Client: The binder covers a surface made mostly of beta strands, with a loop and part of a helix alongside, on a SnoaL-like polyketide cyclase from Haloferacales.

The target sequence: MDESVRTRAEELQREYTETVWNRGEVDGADEHFADDVVVHDVPQTADYEGRDAFKQWVQEIRTAFPDFEVDVEGVVVGDDAIVARWVARGTNEGELSAFGVPPTGESVEWSGVTVYEMEGEEIVEAWWYYDMLGLLTQLGTIPEAPTA

The starting minibinder, 73 residues long: SMTEREARELAMELLAAIEYYKKKGKLSPEEAERLRQAVYQARDDDELEEALIQFSGNKEVARLLLRVIRESR

Predicted starting complex, target first:
């Protein structure tokens, strides 16, 4: 793979992360994600189908953690995939509705990996792997098996 | 040398990539299991890098996994 192509892909990945996740500008996803993207939240066994579902999830996380911040620690660009390693942090000052967690006031830090399937510069599918047990433990919540 | 956190994050990254390539049919289930065992059994990133260099399967997969290790340093 051409080094300039790899450098550009990493640049776009970091830009999307900063714009959408760290600044909460969710419509920035329109420049990076396919309209029909599917994002798999592997620990939750949940799928977000389409850009709108993904944006809604970002907004839910930022509601639960108004100071949410993610640091992309490494990006490896392959021929048809990007693998990104990250650390997220925030203070649980809002409701985390997906887990029924009220505002606990806890400051938390959790790590994860996302695999992005690419078609050109567009994300068409993604898989989130992260320490959900560690996150929920820090929030003072007993982990619960994924349910419908 | 790596911290314990960095080692866990490297392992998570490698395992995620292995699962992706298994899903895409670029690794057989046996190859994926061998690579997962290498991640589990390596005592440090040098042993892991050596195991990946010895891997005789898909070169695209091997190259990406080696880059993951190299860039974690």
């Amino acid at each position: 793979m051409d080094e300039s192509v790899r450098t550009r892909a990493e640049e776009l990945q970091r830009e999307y992360t900063e714009t959408v996740w760290n600044r909460g500008e969710v419509d920035g996803a329109d420049e990076h994600f396919a309209d029909d993207v599917v994002v798999h939240d592997v620990p939750q066994t949940a799928d977000y189908e389409g850009r709108d579902a993904f944006k809604q999830w970002v907004q839910e996380i930022r509601t639960a953690f108004p100071d949410f911040e993610v640091d992309v620690e490494g990006v490896v660009v392959g021929d048809d995939a990007i693998v990104a390693r990250w650390v997220a942090r925030g203070t649980n000052e809002g409701e985390l509705s997906a887990f029924g967690v009220p505002p606990t006031g806890e400051s938390v830090e959790w790590s994860g990996v996302t695999v992005y399937e690419m078609e050109g510069e567009e994300i068409v599918e993604a898989w989130w792997y992260y320490d959900m047990l560690g996150l929920l433990t820090q929030l003072g919540t007993i982990p619960e098996a994924p349910t419908a | 040398s790596m911290t314990e956190r960095e080692a866990r994050e490297l392992a998570m990254e490698l395992l995620a990539a292995i699962e992706y390539y298994k899903k895409k049919g670029k690794l057989s289930p046996e190859e994926a299991e061998r690579l997962r065992q290498a991640v589990y059994q390596a005592r440090d990133d040098d042993e892991l890098e050596e195991a990946l260099i010895q891997f005789s399967g898909n070169k695209e997969v091997a190259r990406l996994l080696l880059r993951v290790i190299r860039e974690s340093r």

Consultant: The binder meets that surface with its first and fourth helices. All the structures and outcomes here are computed, not measured. Each candidate is compared with the parent, the best design up to that point.

Client: What happens with lysine in place of the binder's Glu13?

Consultant: Computed binding goes down sharply. Glu13, on the first helix, lies against the target's Val83 and Val113 and forms a salt bridge with Arg85. The lysine candidate has no reliable placement, but a positive charge beside an arginine and among valines is a plausible cause.

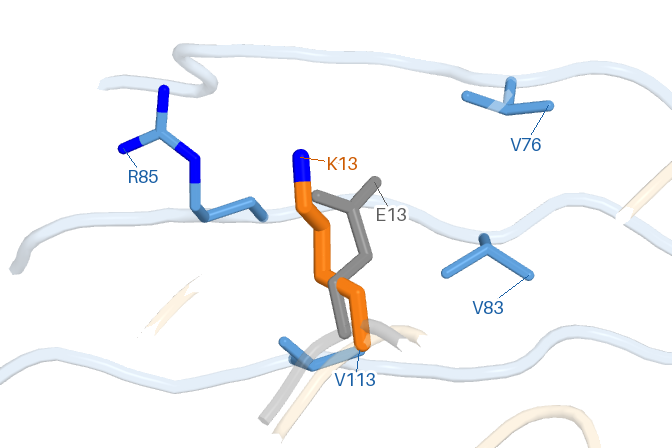
Lysine in place of Glu13 near the target's Val83, Arg85 and Val113, with the old side chain gray, the new one orange and the target blue. Here and below, any dashes link polar atoms that lie close in one sampled model; a bond that most other predictions lack is treated as absent in the text.

Client: And tyrosine in place of Glu13?

Consultant: Computed binding goes down. Tyrosine still touches those target residues and adds hydrogen bonds to the backbone of Gly74, Val75 and Val83. The salt bridge with Arg85 is gone, though, and the binder's Glu60 loses contact with the target's Asp79. The rigid ring may be an awkward fit.

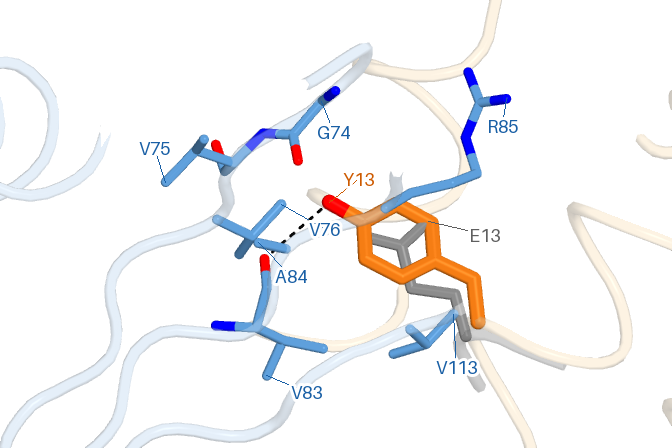
Tyrosine in place of Glu13, with the target's Gly74, Val75, Val83, Arg85 and Val113.

Client: What about arginine in place of Tyr21?

Consultant: There is a large drop in computed binding. Tyr21, on the first helix, only grazes the target's Ala81, and the candidate cannot be placed with confidence. So light a contact does not explain the loss; the tyrosine may support the binder's own fold.

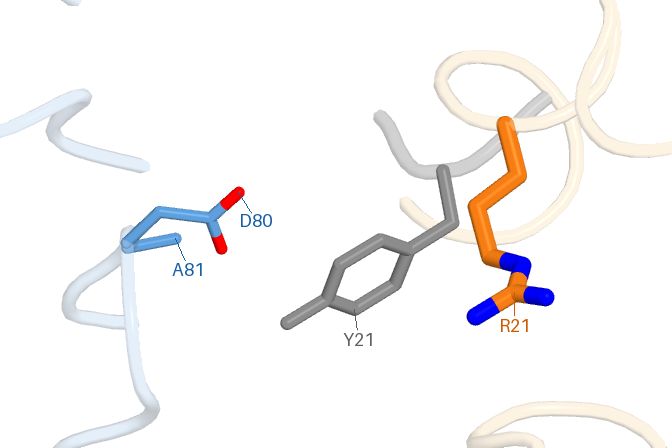
Arginine in place of Tyr21, overlaid on the parent's pose beside the target's Asp80 and Ala81.

Client: Alanine in place of Glu71?

Consultant: Computed binding is about the same. Glu71, near the end of the fourth helix, brushes the target's Val75 and Val76, and alanine brushes just Val76. The glutamate seems to contribute little, and the parent stays.

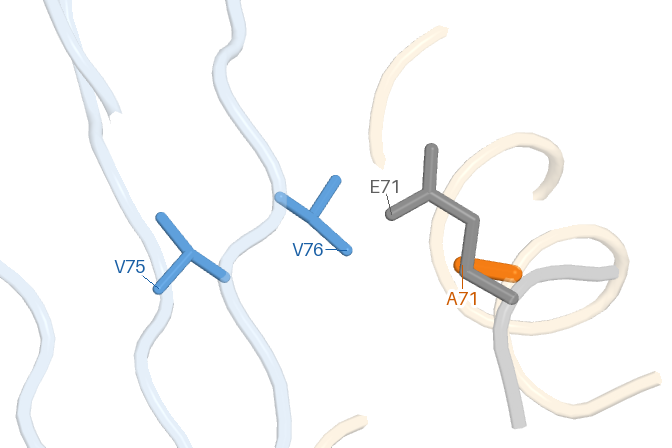
Alanine in place of Glu71, near the target's Val75 and Val76.

Client: How does aspartate in place of Glu9 fare?

Consultant: Computed binding goes up, and this candidate becomes the parent. Glu9, early in the first helix, rests against the target's Ser111, close to the like charge of Glu73. Aspartate remains near Glu73 but makes a hydrogen bond to Ser111. The shorter side chain probably positions its polar end better.

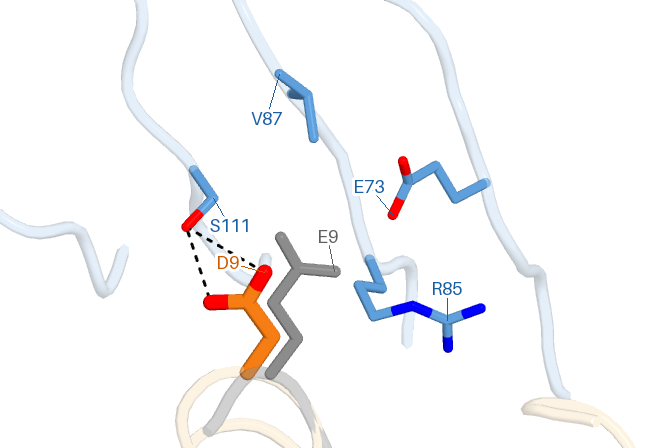
Aspartate in place of Glu9, with the target's Glu73, Arg85 and Ser111.

Client: With Asp9 present, what does alanine in place of Glu71 do?

Consultant: Again, computed binding hardly moves. Alanine keeps faint contact with the target's Val76 and Arg85 and gives up an equally faint one with Val75. Glu71 is retained.

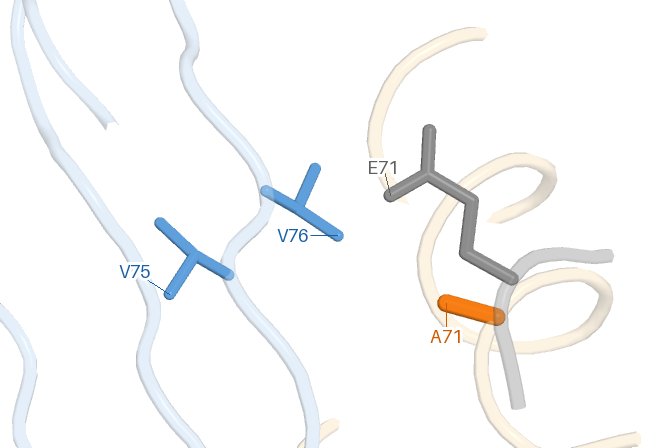
Alanine in place of Glu71 in the Asp9 parent, beside the target's Val75 and Val76.

Client: And glutamine in place of Ser72?

Consultant: That takes computed binding down. At this end of the fourth helix, serine and glutamine both just skim the target's Arg85, so the contacts leave the decline unexplained.

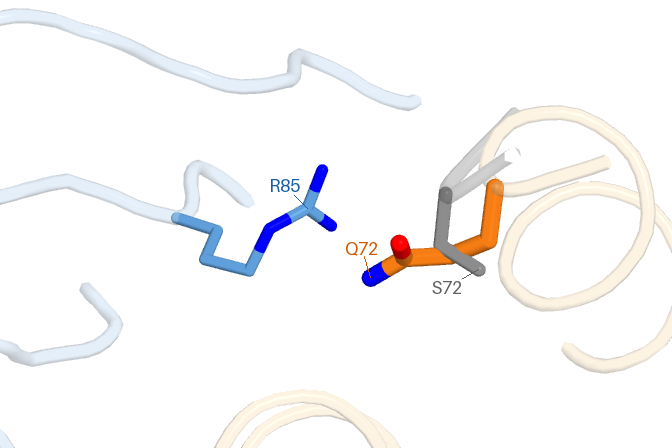
Glutamine in place of Ser72, near the target's Arg85.

Client: What about methionine in place of Glu13?

Consultant: Computed binding goes up, giving a new parent. Methionine lies against the target's Val83, Arg85 and Val113. It cannot form the salt bridge with Arg85, but the binder's Asp9 takes that over while releasing Ser111. Farther along the helix, Lys23 gains contact with the target's Trp127 and Lys24 pairs with Glu125, although the binder's Met12 loses Tyr129 and its Arg67 loses a hydrogen bond to the Val77 backbone. I infer that this valine-rich spot suits a flexible, nonpolar chain better than a charge or a bulky ring.

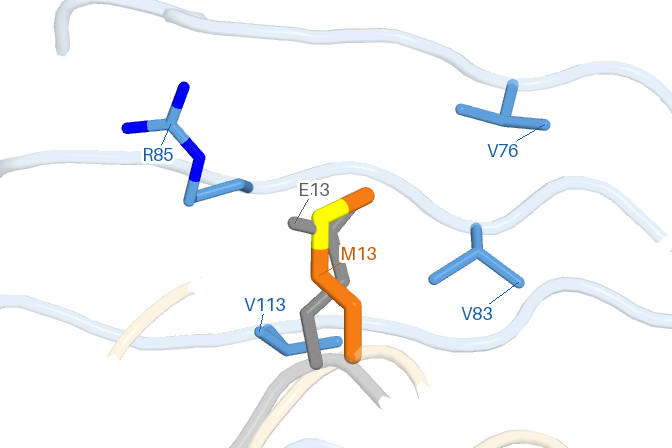
Methionine in place of Glu13, among the target's Val76, Val83, Arg85 and Val113.

Client: Lysine in place of Glu60?

Consultant: Computed binding stays roughly level, so the parent is kept. Glu60, on the fourth helix, sits by the target's acidic loop residues Asp79 and Asp80. Lysine replaces that like-charge pairing with a salt bridge to Asp80, but no longer rests on Asp79. Water may screen these charges enough that the exchange matters little.

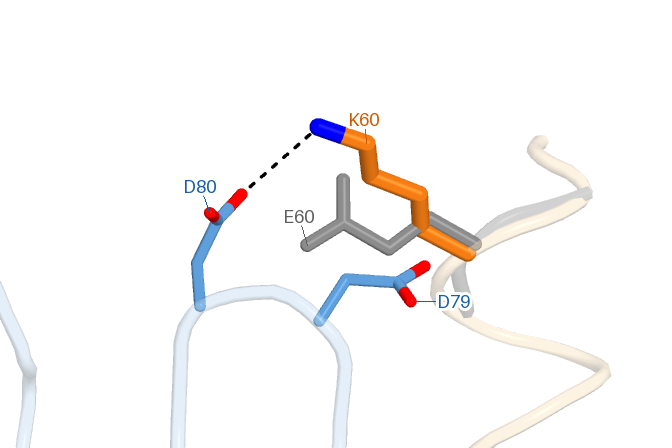
Lysine in place of Glu60, with the target's Asp79 and Asp80.

Client: How about aspartate in place of Leu64?

Consultant: Down goes computed binding. Leu64, on the fourth helix, makes a hydrophobic contact with the target's Val83. Aspartate instead touches Gly78 and hydrogen bonds to the backbone of Asp79, close to that residue's negative charge. The new bond apparently cannot repay the lost nonpolar contact and the repulsion.

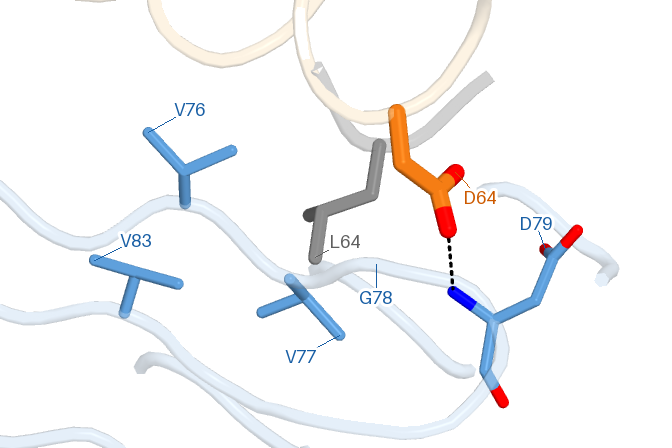
Aspartate in place of Leu64, with the target's Gly78, Asp79 and Val83.

Client: What if arginine in place of Lys24 comes together with isoleucine in place of Arg67?

Consultant: Computed binding goes down steeply. Lys24, at the end of the first helix, forms salt bridges with the target's Glu117 and Glu125 and leans on Trp127; arginine abandons these to pair with Asp80. On the fourth helix, isoleucine keeps Arg67's contact with the target's Val76 but leaves the target's Arg6, shedding both a contact and a like-charge pairing. The lost Lys24 interactions are a reasonable suspect, but neither substitution appears alone, so the blame cannot be assigned.

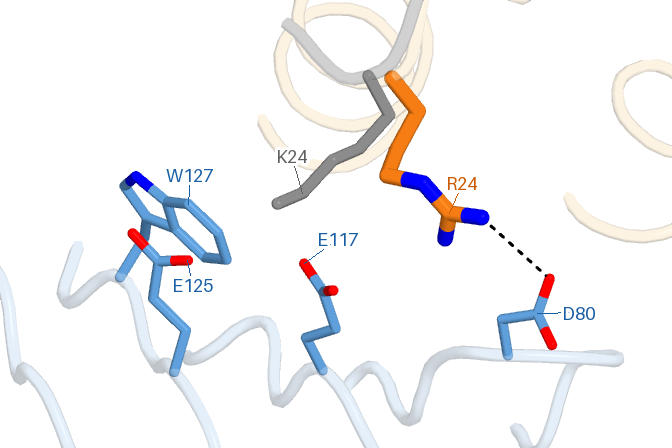
Arginine in place of Lys24, with the target's Asp80, Glu117, Glu125 and Trp127.

Client: Glutamine in place of Tyr20?

Consultant: The fall in computed binding is large. Tyr20, on the first helix, nestles among the target's Ala81, Val115, Glu117 and Trp127. With glutamine, no dependable arrangement of the complex emerges. A smaller, polar side chain presumably cannot cover this largely nonpolar patch as the ring does.

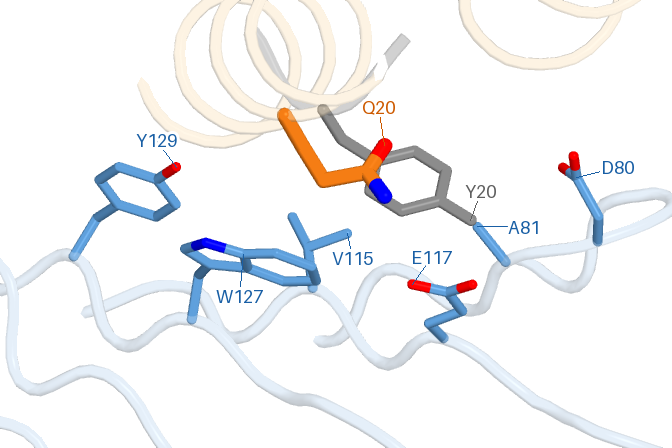
Glutamine in place of Tyr20, with the target's Ala81, Val115, Glu117 and Trp127.

Client: And asparagine in place of Tyr20?

Consultant: Computed binding goes down a long way here too. Asparagine reaches the target's Val115 and Trp127 but not Ala81 or Glu117. Despite some gains elsewhere, the binder's Met13, Lys23 and Lys24 lose their contacts with Val113, Trp127 and Glu125, respectively. That suggests the ring helps seat the whole helix.

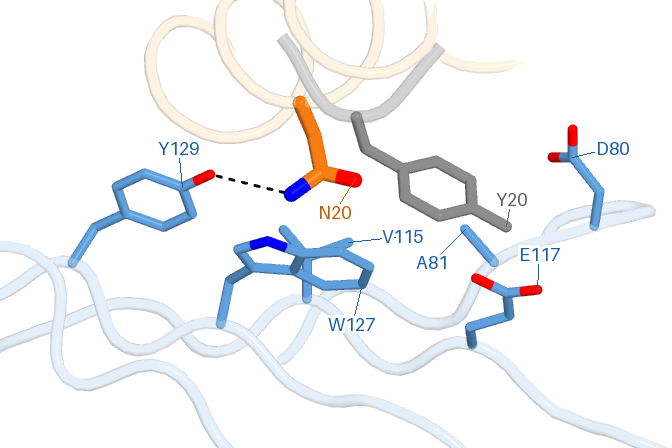
Asparagine in place of Tyr20, with the target's Ala81, Val115, Glu117 and Trp127.

Client: What does glutamine in place of Asp9 do?

Consultant: It leaves computed binding essentially unchanged. Aspartate's salt bridge with the target's Arg85 gives way to hydrogen bonds with Arg85 and the Trp86 backbone, and the like-charge pairing with Glu73 disappears. A well-placed polar group seems sufficient here, charged or not. Asp9 stays.

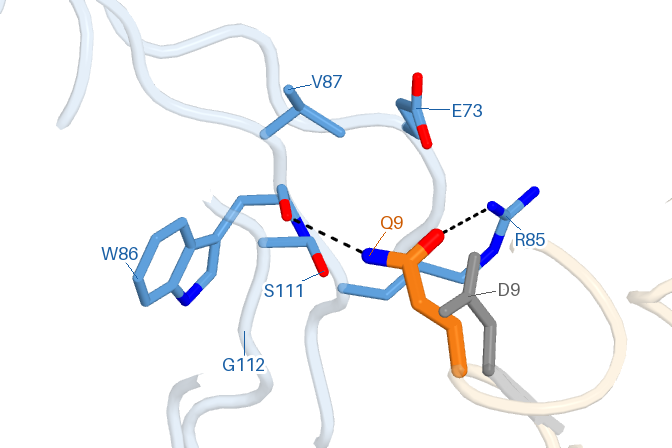
Glutamine in place of Asp9, with the target's Glu73, Arg85, Trp86 and Ser111.

Client: Arginine in place of Glu60?

Consultant: There is no real change in computed binding. Like lysine, arginine forms a salt bridge with the target's Asp80 and drops the contact with Asp79. The position appears to tolerate either charge, and the parent keeps glutamate.

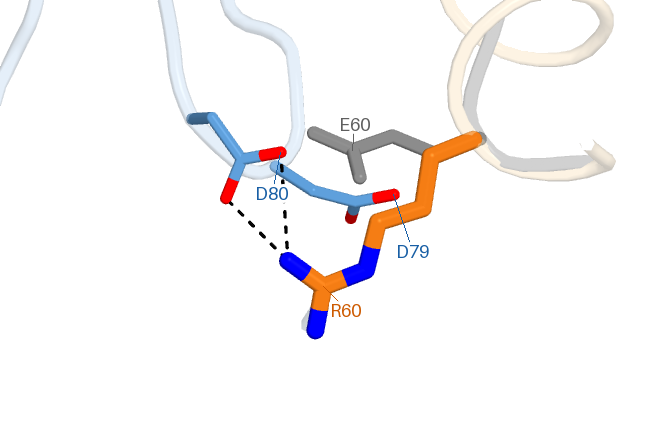
Arginine in place of Glu60, with the target's Asp79 and Asp80.

Client: What about glutamate in place of Tyr20?

Consultant: Computed binding goes down by a wide margin, and the candidate's position on the target is uncertain. As with the amides, the ring's contact with the target's Val115 and Trp127 is removed. A negative charge near the target's Glu117 may add to the cost.

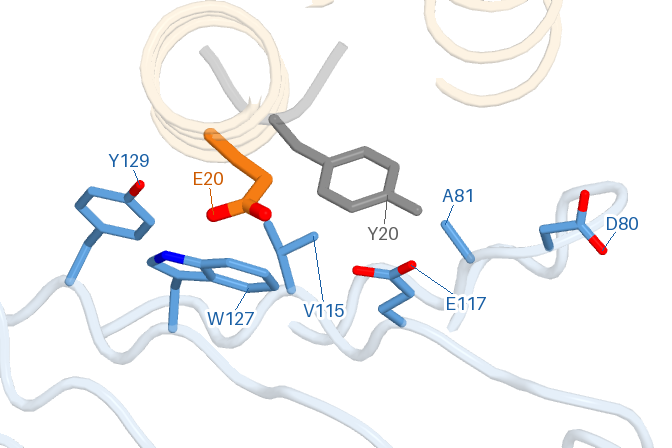
Glutamate in place of Tyr20, with the target's Ala81, Val115, Glu117 and Trp127.

Client: Methionine in place of Ala17?

Consultant: This sends computed binding down. Ala17, midway along the first helix, lightly touches the target's Val83 and Val115. Methionine presses on Val83, and the surrounding contacts rearrange. The binder's Met12 and Met13 gain contacts, but its Asp9 trades the Arg85 salt bridge for a hydrogen bond to Ser111, and its Arg63 loses a salt bridge with the target's Asp79. The extra bulk may nudge the helices out of place.

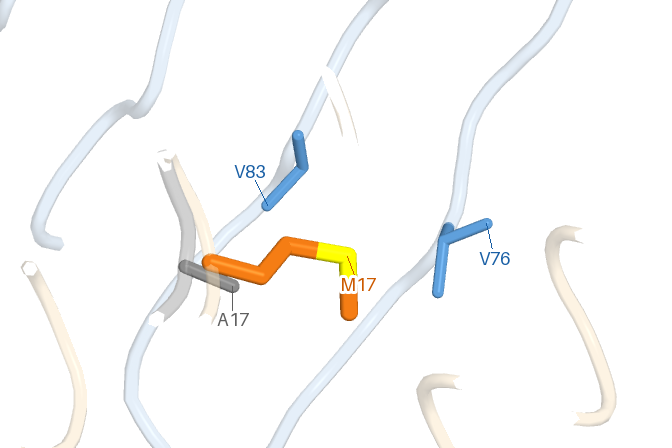
Methionine in place of Ala17, near the target's Val76 and Val83.

Client: And glutamine in place of Glu6, together with aspartate in place of Glu19?

Consultant: Computed binding goes up, and both substitutions are kept. Both are on the first helix. Position 6 has no lasting target contact with either residue. Glu19 only brushes the target's Tyr129, whereas aspartate rests against it and makes a hydrogen bond. The binder's Tyr20 now meets the target's Glu117 through a hydrogen bond, and its Met13 exchanges Val113 for Val76. Asp19 is the more visible explanation, but the pair must share the credit.

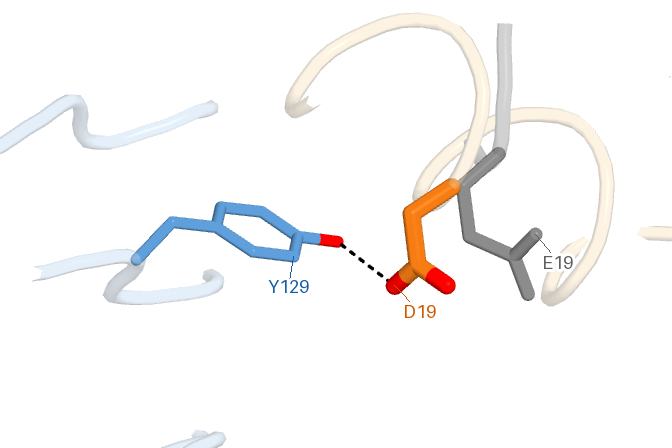
Aspartate in place of Glu19, beside the target's Tyr129.

Client: Which design comes out best overall?

Consultant: That last candidate, which carries Gln6, Asp9, Met13 and Asp19. Its computed binding is far above that of the starting design, and its interface is predicted with confidence.

The final sequence: SMTERQARDLAMMLLAAIDYYKKKGKLSPEEAERLRQAVYQARDDDELEEALIQFSGNKEVARLLLRVIRESR

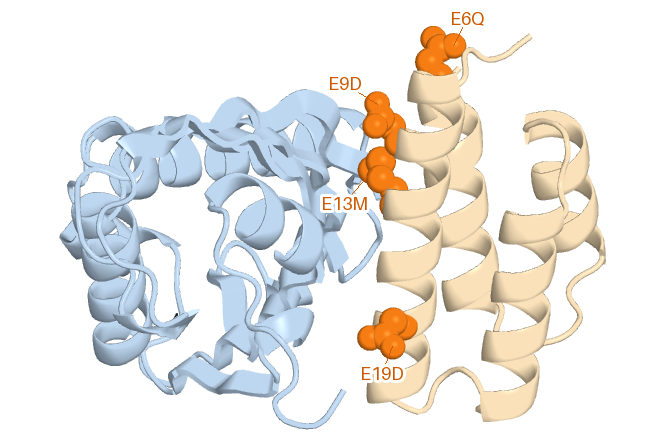
The whole final complex, with the target pale blue, the binder pale orange and the side chains that differ from the start as orange spheres.

Client: So what does this target want from a binder?

Consultant: The predictions favor nonpolar coverage of its strands, with polar partners around the rim. On the binder's first helix, that means an aromatic ring at position 20 against the target's Val115 and Trp127, a flexible nonpolar chain at 13 by Val83, and a small residue at 17. On the fourth helix, they favor a hydrophobic residue at 64, also against Val83. At the rim, aspartate or glutamine at 9 suits the target's Arg85. Aspartate at 19 for Tyr129 and lysine at 24 for Glu117 and Glu125 also look favorable, though the evidence for each comes from paired substitutions.

The predictions disfavor lysine or tyrosine at 13, smaller polar residues at 20, added bulk at 17 and an acid at 64. They also favor keeping Tyr21 and Ser72, for reasons the contacts do not reveal. Positions 60 and 71 look tolerant, and a new salt bridge to the acidic loop does not by itself raise computed binding.